Q: The target is a deazaflavin-dependent nitroreductase family protein from an unclassified Mycobacterium.

Target sequence: MNADCDTGSGVDGQYVPSQSEWVRTQVADYEASGGVAGAPLKGRPVVILTSVGAKSGKVRKNPVMRIVDGDRYVAVASAGESLTNPSRYANLVAHPTVRLQDGASVPVFQAREVSGKEKRYYWTVAERFWPHFPEYRRLAGGRDIPIMVLEPIALTHAGATVGEQT

Starting nanobody, numbered sequentially along the chain: QVQLVESGGGSVQAGGSLRLSCAASGVTLSDYSMGWFRQAPGKQREFVAAINRSGGRTYYADSVKGRFTITRDNAKNTMYLQMDSLKPEDTAVYYCNALRMYDGLPIEEYWGQGTQVTVSS

Predicted structure:
């Protein structure tokens, strides 16, 4: 089923542009320029998330705030007033393999939901990028907003020995 | 051009009441979550109250809970803050804020010019 090209990442399929004009424009400008245009939305750095719809199996592209922790990214999925159909949270749970464009690079990531201590840590990461998250969390349903951490899928160093453990 | 204009501020004795209004032009407030913030001289701006787009969910800072009530009238494109049992500590410039979020991304944010509230002991 999977080919030996990028189509094996699980983010293949027919692209369905957002019904929101500003989202379509933001994505198009960002992609066409390799992140030079469309990057700052109201002065806030964004990245473009490519994900698969939970029900449709079709490819979606959306701007998300650029929240970075080392080689990981953080996606804050607003509760209660989240995305239109379909919900981004449901999509990431159903299809956790995603692509993220940050500038010109579009590597593959694995999304996972965090809880407990780890979730508290990633809220502190998010607040460094937008300090009003605490107030908005309360308004948007408080402590139940999902946080998804995007882990890079390692394709590093061809030829690493099979027996090597790390 | 988007404008948020506060009104209803003024001076009042402790224990009194005031009602602030925030009227918008150039934007339809029903698309926005709204809030009130305040800043006393020499202090950082602090959160007071927030209300979601429909008005079905509100949140208050502990210092005002039970005394202040935030409401909105989307048909009139206006948000309100009813302030009861006022204390000298409530003296500040009060700012309204309109915020539109897209999946954790603040995509539009507007602030009013502020209205002064002074509470005398």
């Amino acid at each position: 089923m999977n080919a030996d090209c990028d189509t094996g990442s699980g983010v293949d399929g027919q692209y369905v542009p957002s019904q929101s004009e500003w989202v379509r424009t933001q994505v198009a400008d960002y992609e066409a320029s390799g992140g030079v245009a469309g990057a700052p939305l109201k002065g806030r750095p964004v990245v473009i998330l490519t994900s698969v719809g939970a029900k449709s199996g079709k490819v979606r592209k959306n701007p998300v705030m650029r929240i970075v922790d080392g080689d990981r990214y953080v996606a804050v999925a607003s509760a209660g007033e989240s995305l239109t159909n379909p919900s981004r949270y449901a999509n990431l749970v159903a299809h956790p393999t995603v692509r993220l464009q940050d500038g010109a690079s579009v590597p593959v990531f694995q999304a996972r939901e965090v809880s407990g201590k780890e979730k508290r840590y990633y809220w502190t990461v998010a607040e460094r990028f937008w300090p009003h998250f605490p107030e908005y969390r309360r308004l948007a349903g408080g402590r139940d907003i999902p946080i998804m951490v995007l882990e890079p899928i390692a394709l590093t160093h061809a030829g690493a020995t099979v027996g090597e453990q790390t | 051009q988007v404008q948020l204009v506060e009104s209803g501020g003024g001076s009042v004795q402790a224990g009194g009441s005031l009602r602030l209004s925030c009227a918008a032009s150039g934007v339809t407030l029903s698309d926005y979550s709204m809030g009130w913030f305040r800043q006393a001289p020499g202090k950082q701006r602090e959160f007071v109250a927030a209300i979601n787009r429909s008005g079905g969910r509100t949140y208050y800072a502990d210092s005002v809970k039970g005394r202040f009530t935030i409401t909105r009238d989307n048909a009139k494109n206006t948000m309100y803050l009813q302030m009861d049992s006022l204390k000298p500590e409530d003296t500040a410039v009060y700012y309204c804020n309109a915020l539109r979020m897209y999946d954790g991304l603040p995509i539009e944010e507007y602030w009013g010019q502020g209205t002064q509230v002074t509470v005398s002991s």

All structures and binding outcomes here are computer predictions, with nothing measured.

The first step pairs L99→R with G104→S in the nanobody's CDR3. L99 packs on target W130, while G104 only grazes target M65, V76, S78 and F133. What happens?

A: Predicted affinity falls sharply, and no reliable bound structure emerges. Arginine puts a charge where leucine meets an aromatic ring, which may be costly, but this step cannot separate the two mutations.

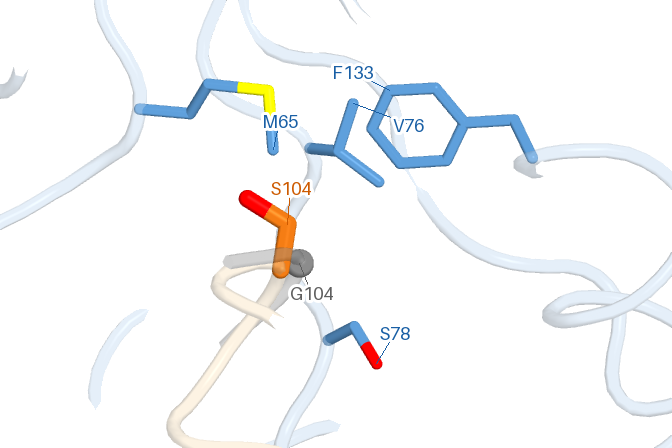
G104→S beside target M65, V76, S78 and F133, with the old residue gray, the new one orange and the target blue. These views use one predicted model apiece and draw its polar contacts as dashes; the description keeps to bonds found in a majority of the models.

Q: What about S33→D in CDR1 with E109→S in CDR3? S33 lies at the edge of target E81 and L139, and E109 forms a salt bridge with target R44.

A: The pair comes out far behind in the prediction, with an uncertain pose. Aspartate could repel target E81, and serine gives up the charge pairing with R44. Either might matter.

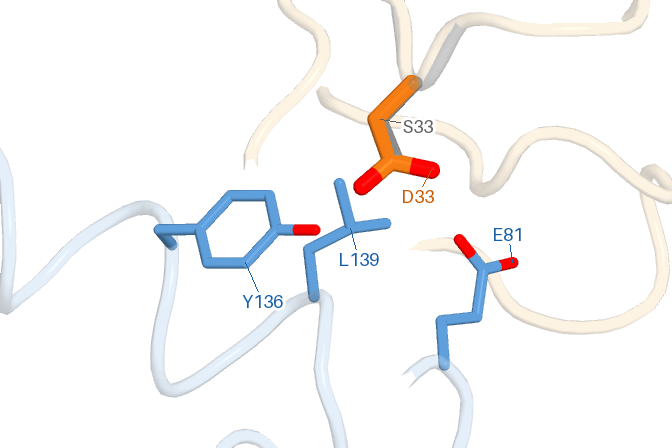
S33→D near target E81, Y136 and L139, with the variant laid onto the parent's pose.

Q: And G104→S alone, where glycine only brushes the target?

A: Predicted affinity holds steady. Serine packs on target V76 and hydrogen-bonds to its backbone. Nanobody D103 loses its bond to target S78 but gains others to G80 and Y136, so the changes may cancel. Since serine is tolerated here, L99→R is the likelier culprit in the first step. The parent sequence stays.

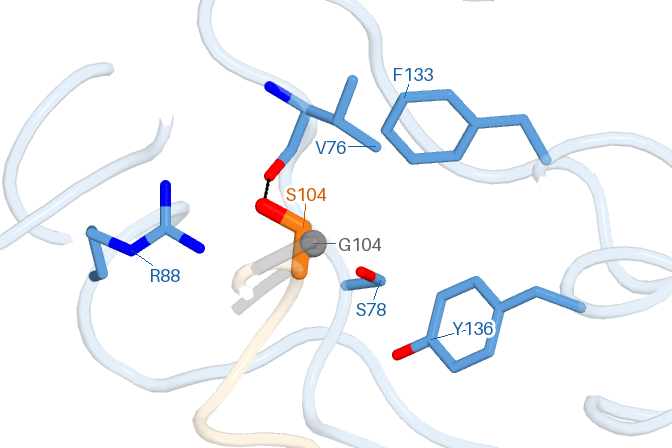
G104→S among target V76, S78, R88, F133 and Y136.

Q: Next come Y59→L in CDR2 and I107→V in CDR3. Y59 rests on target R138, and I107 on target W22 and L41.

A: The prediction is about level, and neither mutation is kept. Leucine still meets R138 and also touches target E135, while valine retains W22 and L41. Smaller hydrophobic side chains seem able to do much the same job.

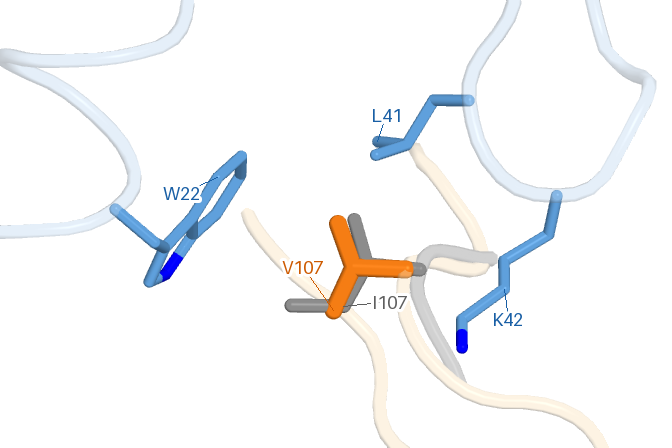
I107→V with target W22, L41 and K42.

Q: How do M101→Y and D103→E fare in CDR3? M101 packs on target W130 and Y136. D103 makes a salt bridge with target R88 and a hydrogen bond to the backbone of S78.

A: They come out behind in the prediction, without a trustworthy pose. Tyrosine is bulkier and stiffer than methionine, and glutamate holds the same charge farther out than aspartate. Either could disturb a closely fitted loop.

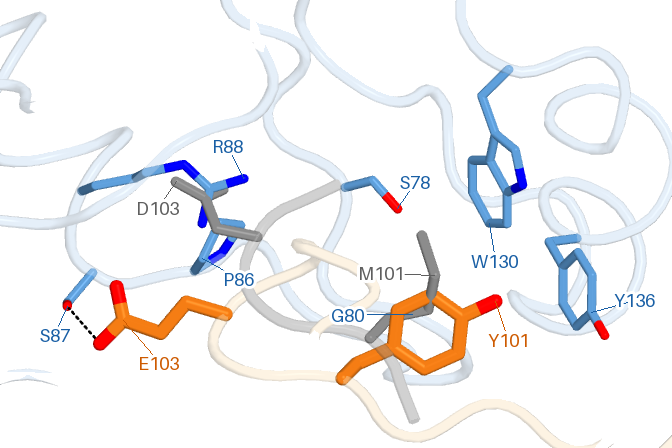
M101→Y and D103→E among target S78, G80, P86, S87, R88, W130 and Y136.

Q: R53 in CDR2 just skims target E81. What does R53→K do?

A: Predicted affinity is essentially unchanged. Lysine skims E81 too, though nanobody N52 loses its packing on target L139. Preserving the charge at such a light contact plausibly changes little, and the parent sequence stands.

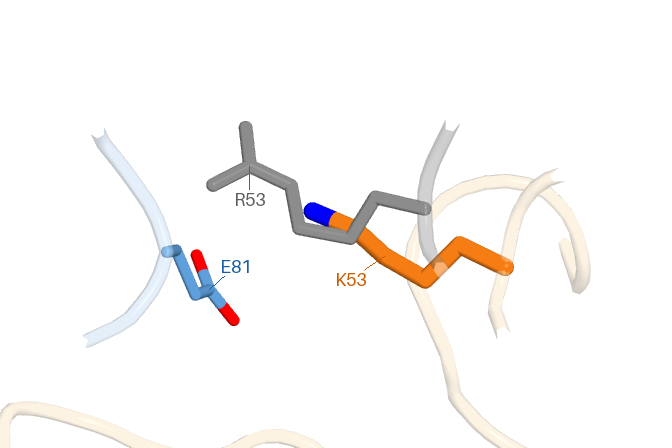
R53→K beside target E81.

Q: Take R57→H in CDR2 with L99→S. R57 lies against target G141, and L99 against target W130.

A: Predicted affinity falls steeply, and the binding mode is unresolved. Histidine shortens the reach of position 57, and serine removes most of the hydrophobic surface at 99. A polar residue at 99 again accompanies a large loss, though R57→H could contribute.

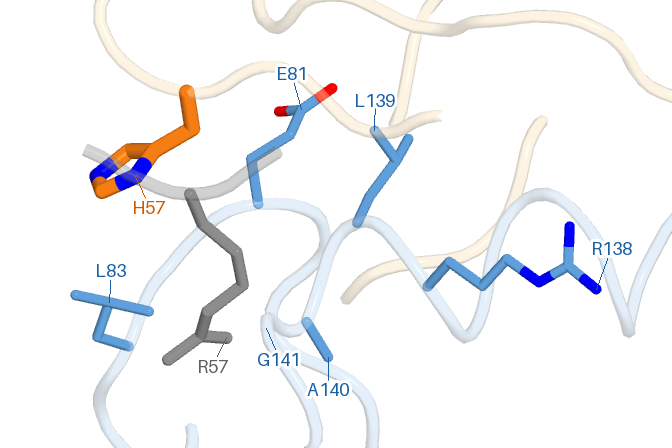
R57→H near target E81, L83, R138, L139, A140 and G141.

Q: Now N97→Y and L99→W, both in CDR3. N97 has no lasting target contact, and L99 still packs on target W130.

A: Predicted affinity rises, and this becomes the parent sequence. Y97 hydrogen-bonds to target W130 and packs on H132. W99 keeps W130 and adds target L139, while nanobody W111 gains contact with H132. The larger rings probably cover more of this partly aromatic surface, but neither mutation can take sole credit.

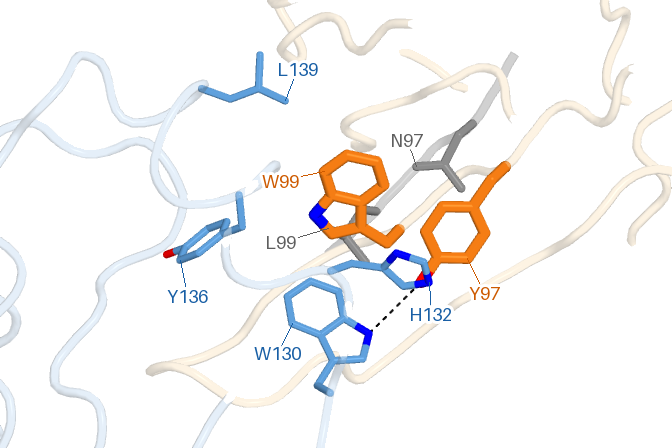
N97→Y and L99→W with target W130, H132, Y136 and L139.

Q: What of M34→K in CDR1 with G104→D? M34 makes no steady contact, and G104 now shares a backbone hydrogen bond with target S78.

A: The pair ties with the parent sequence in the prediction and is not carried forward. K34 stays off the interface. D104 packs on target V76, and its backbone still bonds to S78. A backbone bond needs no particular side chain, which may explain the tolerance.

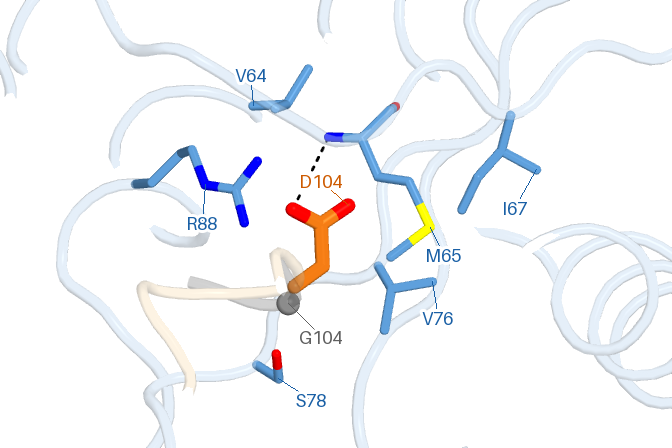
G104→D among target V64, M65, I67, V76, S78 and R88.

Q: Suppose Y32→F in CDR1 comes with W99→L, restoring the original leucine. Y32 has no regular target partner, while W99 packs on target W130 and L139.

A: This comes out ahead in the prediction, and both mutations enter the parent sequence. L99 contacts target W130, Y136 and L139, and nanobody framework residue F37 shifts from target H132 to E135 and L139. F32 remains off the interface, so any effect it has is presumably indirect. Tryptophan is evidently unnecessary at 99, which hints that Y97 matters in the earlier gain.

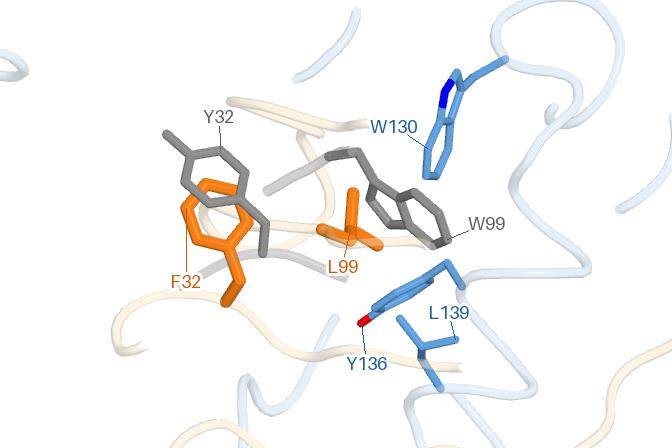
Y32→F and W99→L, shown with target W130, Y136 and L139.

Q: Consider G35→Y in CDR1 with Y97→H. G35 is barely within reach of target L139, and Y97 now packs on it.

A: Predicted affinity falls. Y35 packs on target E135 and L139, but H97 has no steady contact and nanobody F37 loses L139. The new tyrosine may displace useful packing, or histidine may be too small and polar to replace Y97.

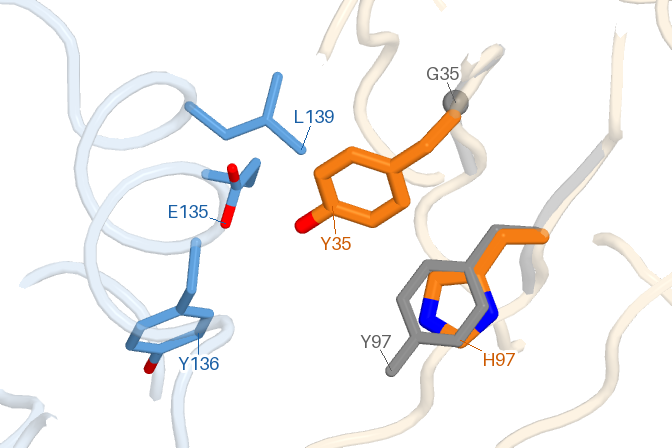
G35→Y and Y97→H by target E135, Y136 and L139, with the old binder laid onto the new pose.

Q: Y102 in CDR3 packs on target V23, N62 and P63 and hydrogen-bonds to N62. What follows from Y102→L?

A: The variant comes out ahead in the prediction and becomes the parent sequence. Leucine gives up those contacts and packs on target W22. Nanobody D103 moves from packing on target R88 to W22 and V23, and nanobody S33 gains target L139. The smaller side chain may let the loop settle against the helix carrying W22. This gain belongs to a single mutation, despite the lost hydrogen bond.

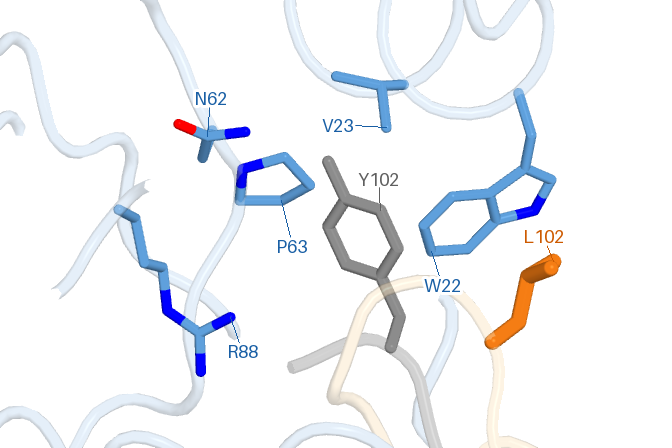
Y102→L among target W22, V23, N62, P63 and R88.

Q: What does G104→S do in this parent sequence, where the glycine backbone bonds to target S78?

A: Here predicted affinity falls. Serine hydrogen-bonds to target R88 instead, and nanobody D103 loses target V23 while gaining a backbone bond with G80. Serine and aspartate are both tolerated in earlier backgrounds, so size alone is a poor explanation. The loop may sit differently beside L102, though the contacts do not settle the cause.

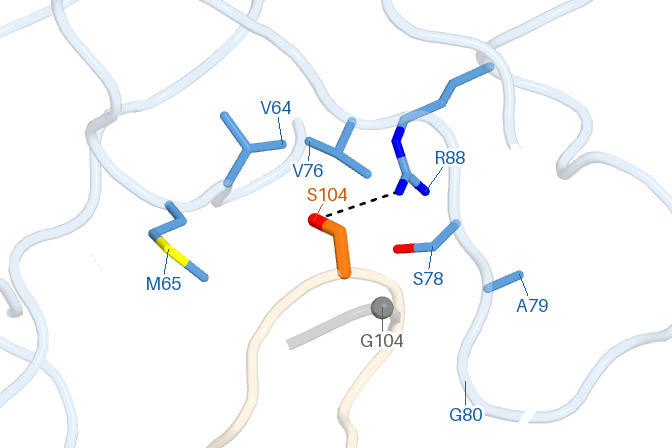
G104→S among target V64, M65, V76, S78, A79, G80 and R88.

Q: And L102→D with P106→E in CDR3? L102 packs on target W22. P106 packs on target M65 and W130, and its backbone bonds to R44.

A: Predicted affinity falls a long way, leaving no dependable pose. Both mutations put negative charge against hydrophobic side chains, and removing proline may also loosen the loop. Their separate costs are unknown.

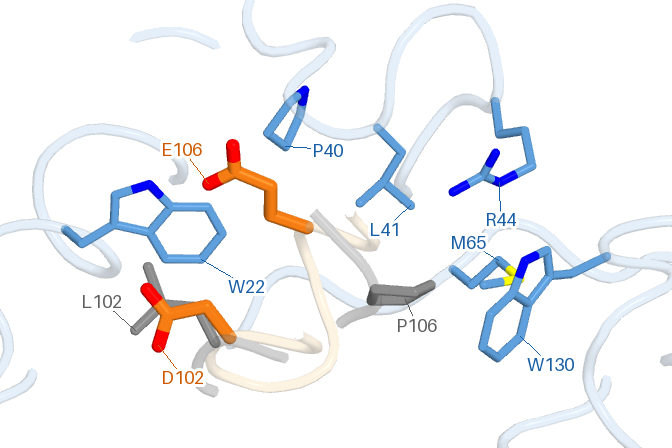
L102→D and P106→E near target W22, P40, L41, R44, M65 and W130, with the variant laid onto the parent's pose.

Q: E109 now pairs its salt bridge to target R44 with hydrogen bonds and packing on target W130 and H132. What about E109→D?

A: The prediction hardly moves, and glutamate stays. The shorter aspartate only brushes target K42, W130 and H132. The contacts do not explain why this costs so little, but the salt bridge appears dispensable in this background.

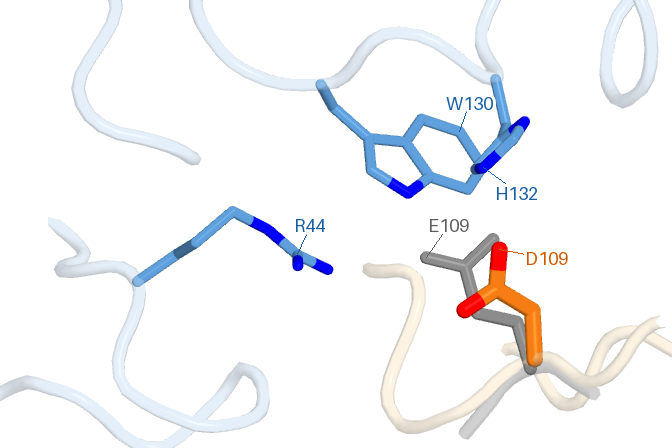
E109→D with target R44, W130 and H132.

Q: Which design is best overall?

A: The one carrying Y32→F, N97→Y and Y102→L. It comes out far ahead of the start in the prediction, with a confidently modelled interface.

Its sequence: QVQLVESGGGSVQAGGSLRLSCAASGVTLSDFSMGWFRQAPGKQREFVAAINRSGGRTYYADSVKGRFTITRDNAKNTMYLQMDSLKPEDTAVYYCYALRMLDGLPIEEYWGQGTQVTVSS

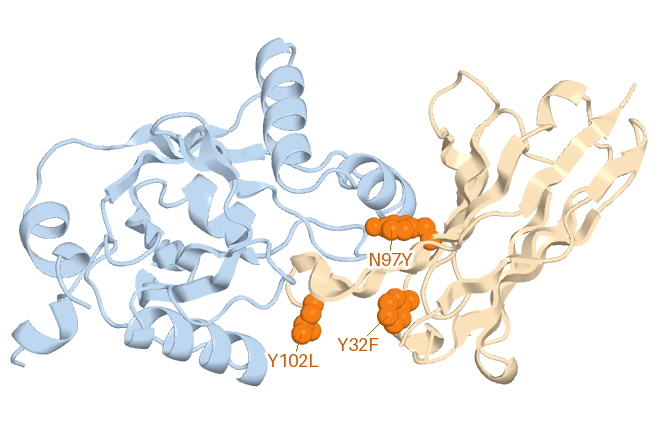
The final complex, with the target pale blue, the nanobody pale orange and side chains that differ from the start as orange spheres.

Q: What does this target want from a binder?

A: The predictions favor hydrophobic CDR3 side chains on two patches. On the first, nanobody Y97, L99 and M101 cover target W130, E135, Y136 and L139, supported by framework F37 and W111. On the second, nanobody L102, L105 and I107 gather around target W22, with L105 also reaching L41 and M65. Nanobody P106 spans the two by touching M65 and W130.

The clearest preference is leucine over tyrosine at 102. Tyrosine at 97 and a hydrophobic residue at 99 also look favorable, though that evidence comes from paired mutations. Glycine is the safest choice at 104, where its backbone bonds to target S78.

Polar contacts line the edges: nanobody S33 and R53 meet target E81, R45 meets E135, D103 meets S20, and E109 meets R44. Conservative changes at 53, 59, 107 and 109 are roughly neutral where tried.

The predictions argue against charged or small polar residues at 99 and acids at 102 and 106. They also suggest caution with aspartate at 33, tyrosine at 35 and bulkier residues at 101 and 103, although each is seen only alongside another mutation.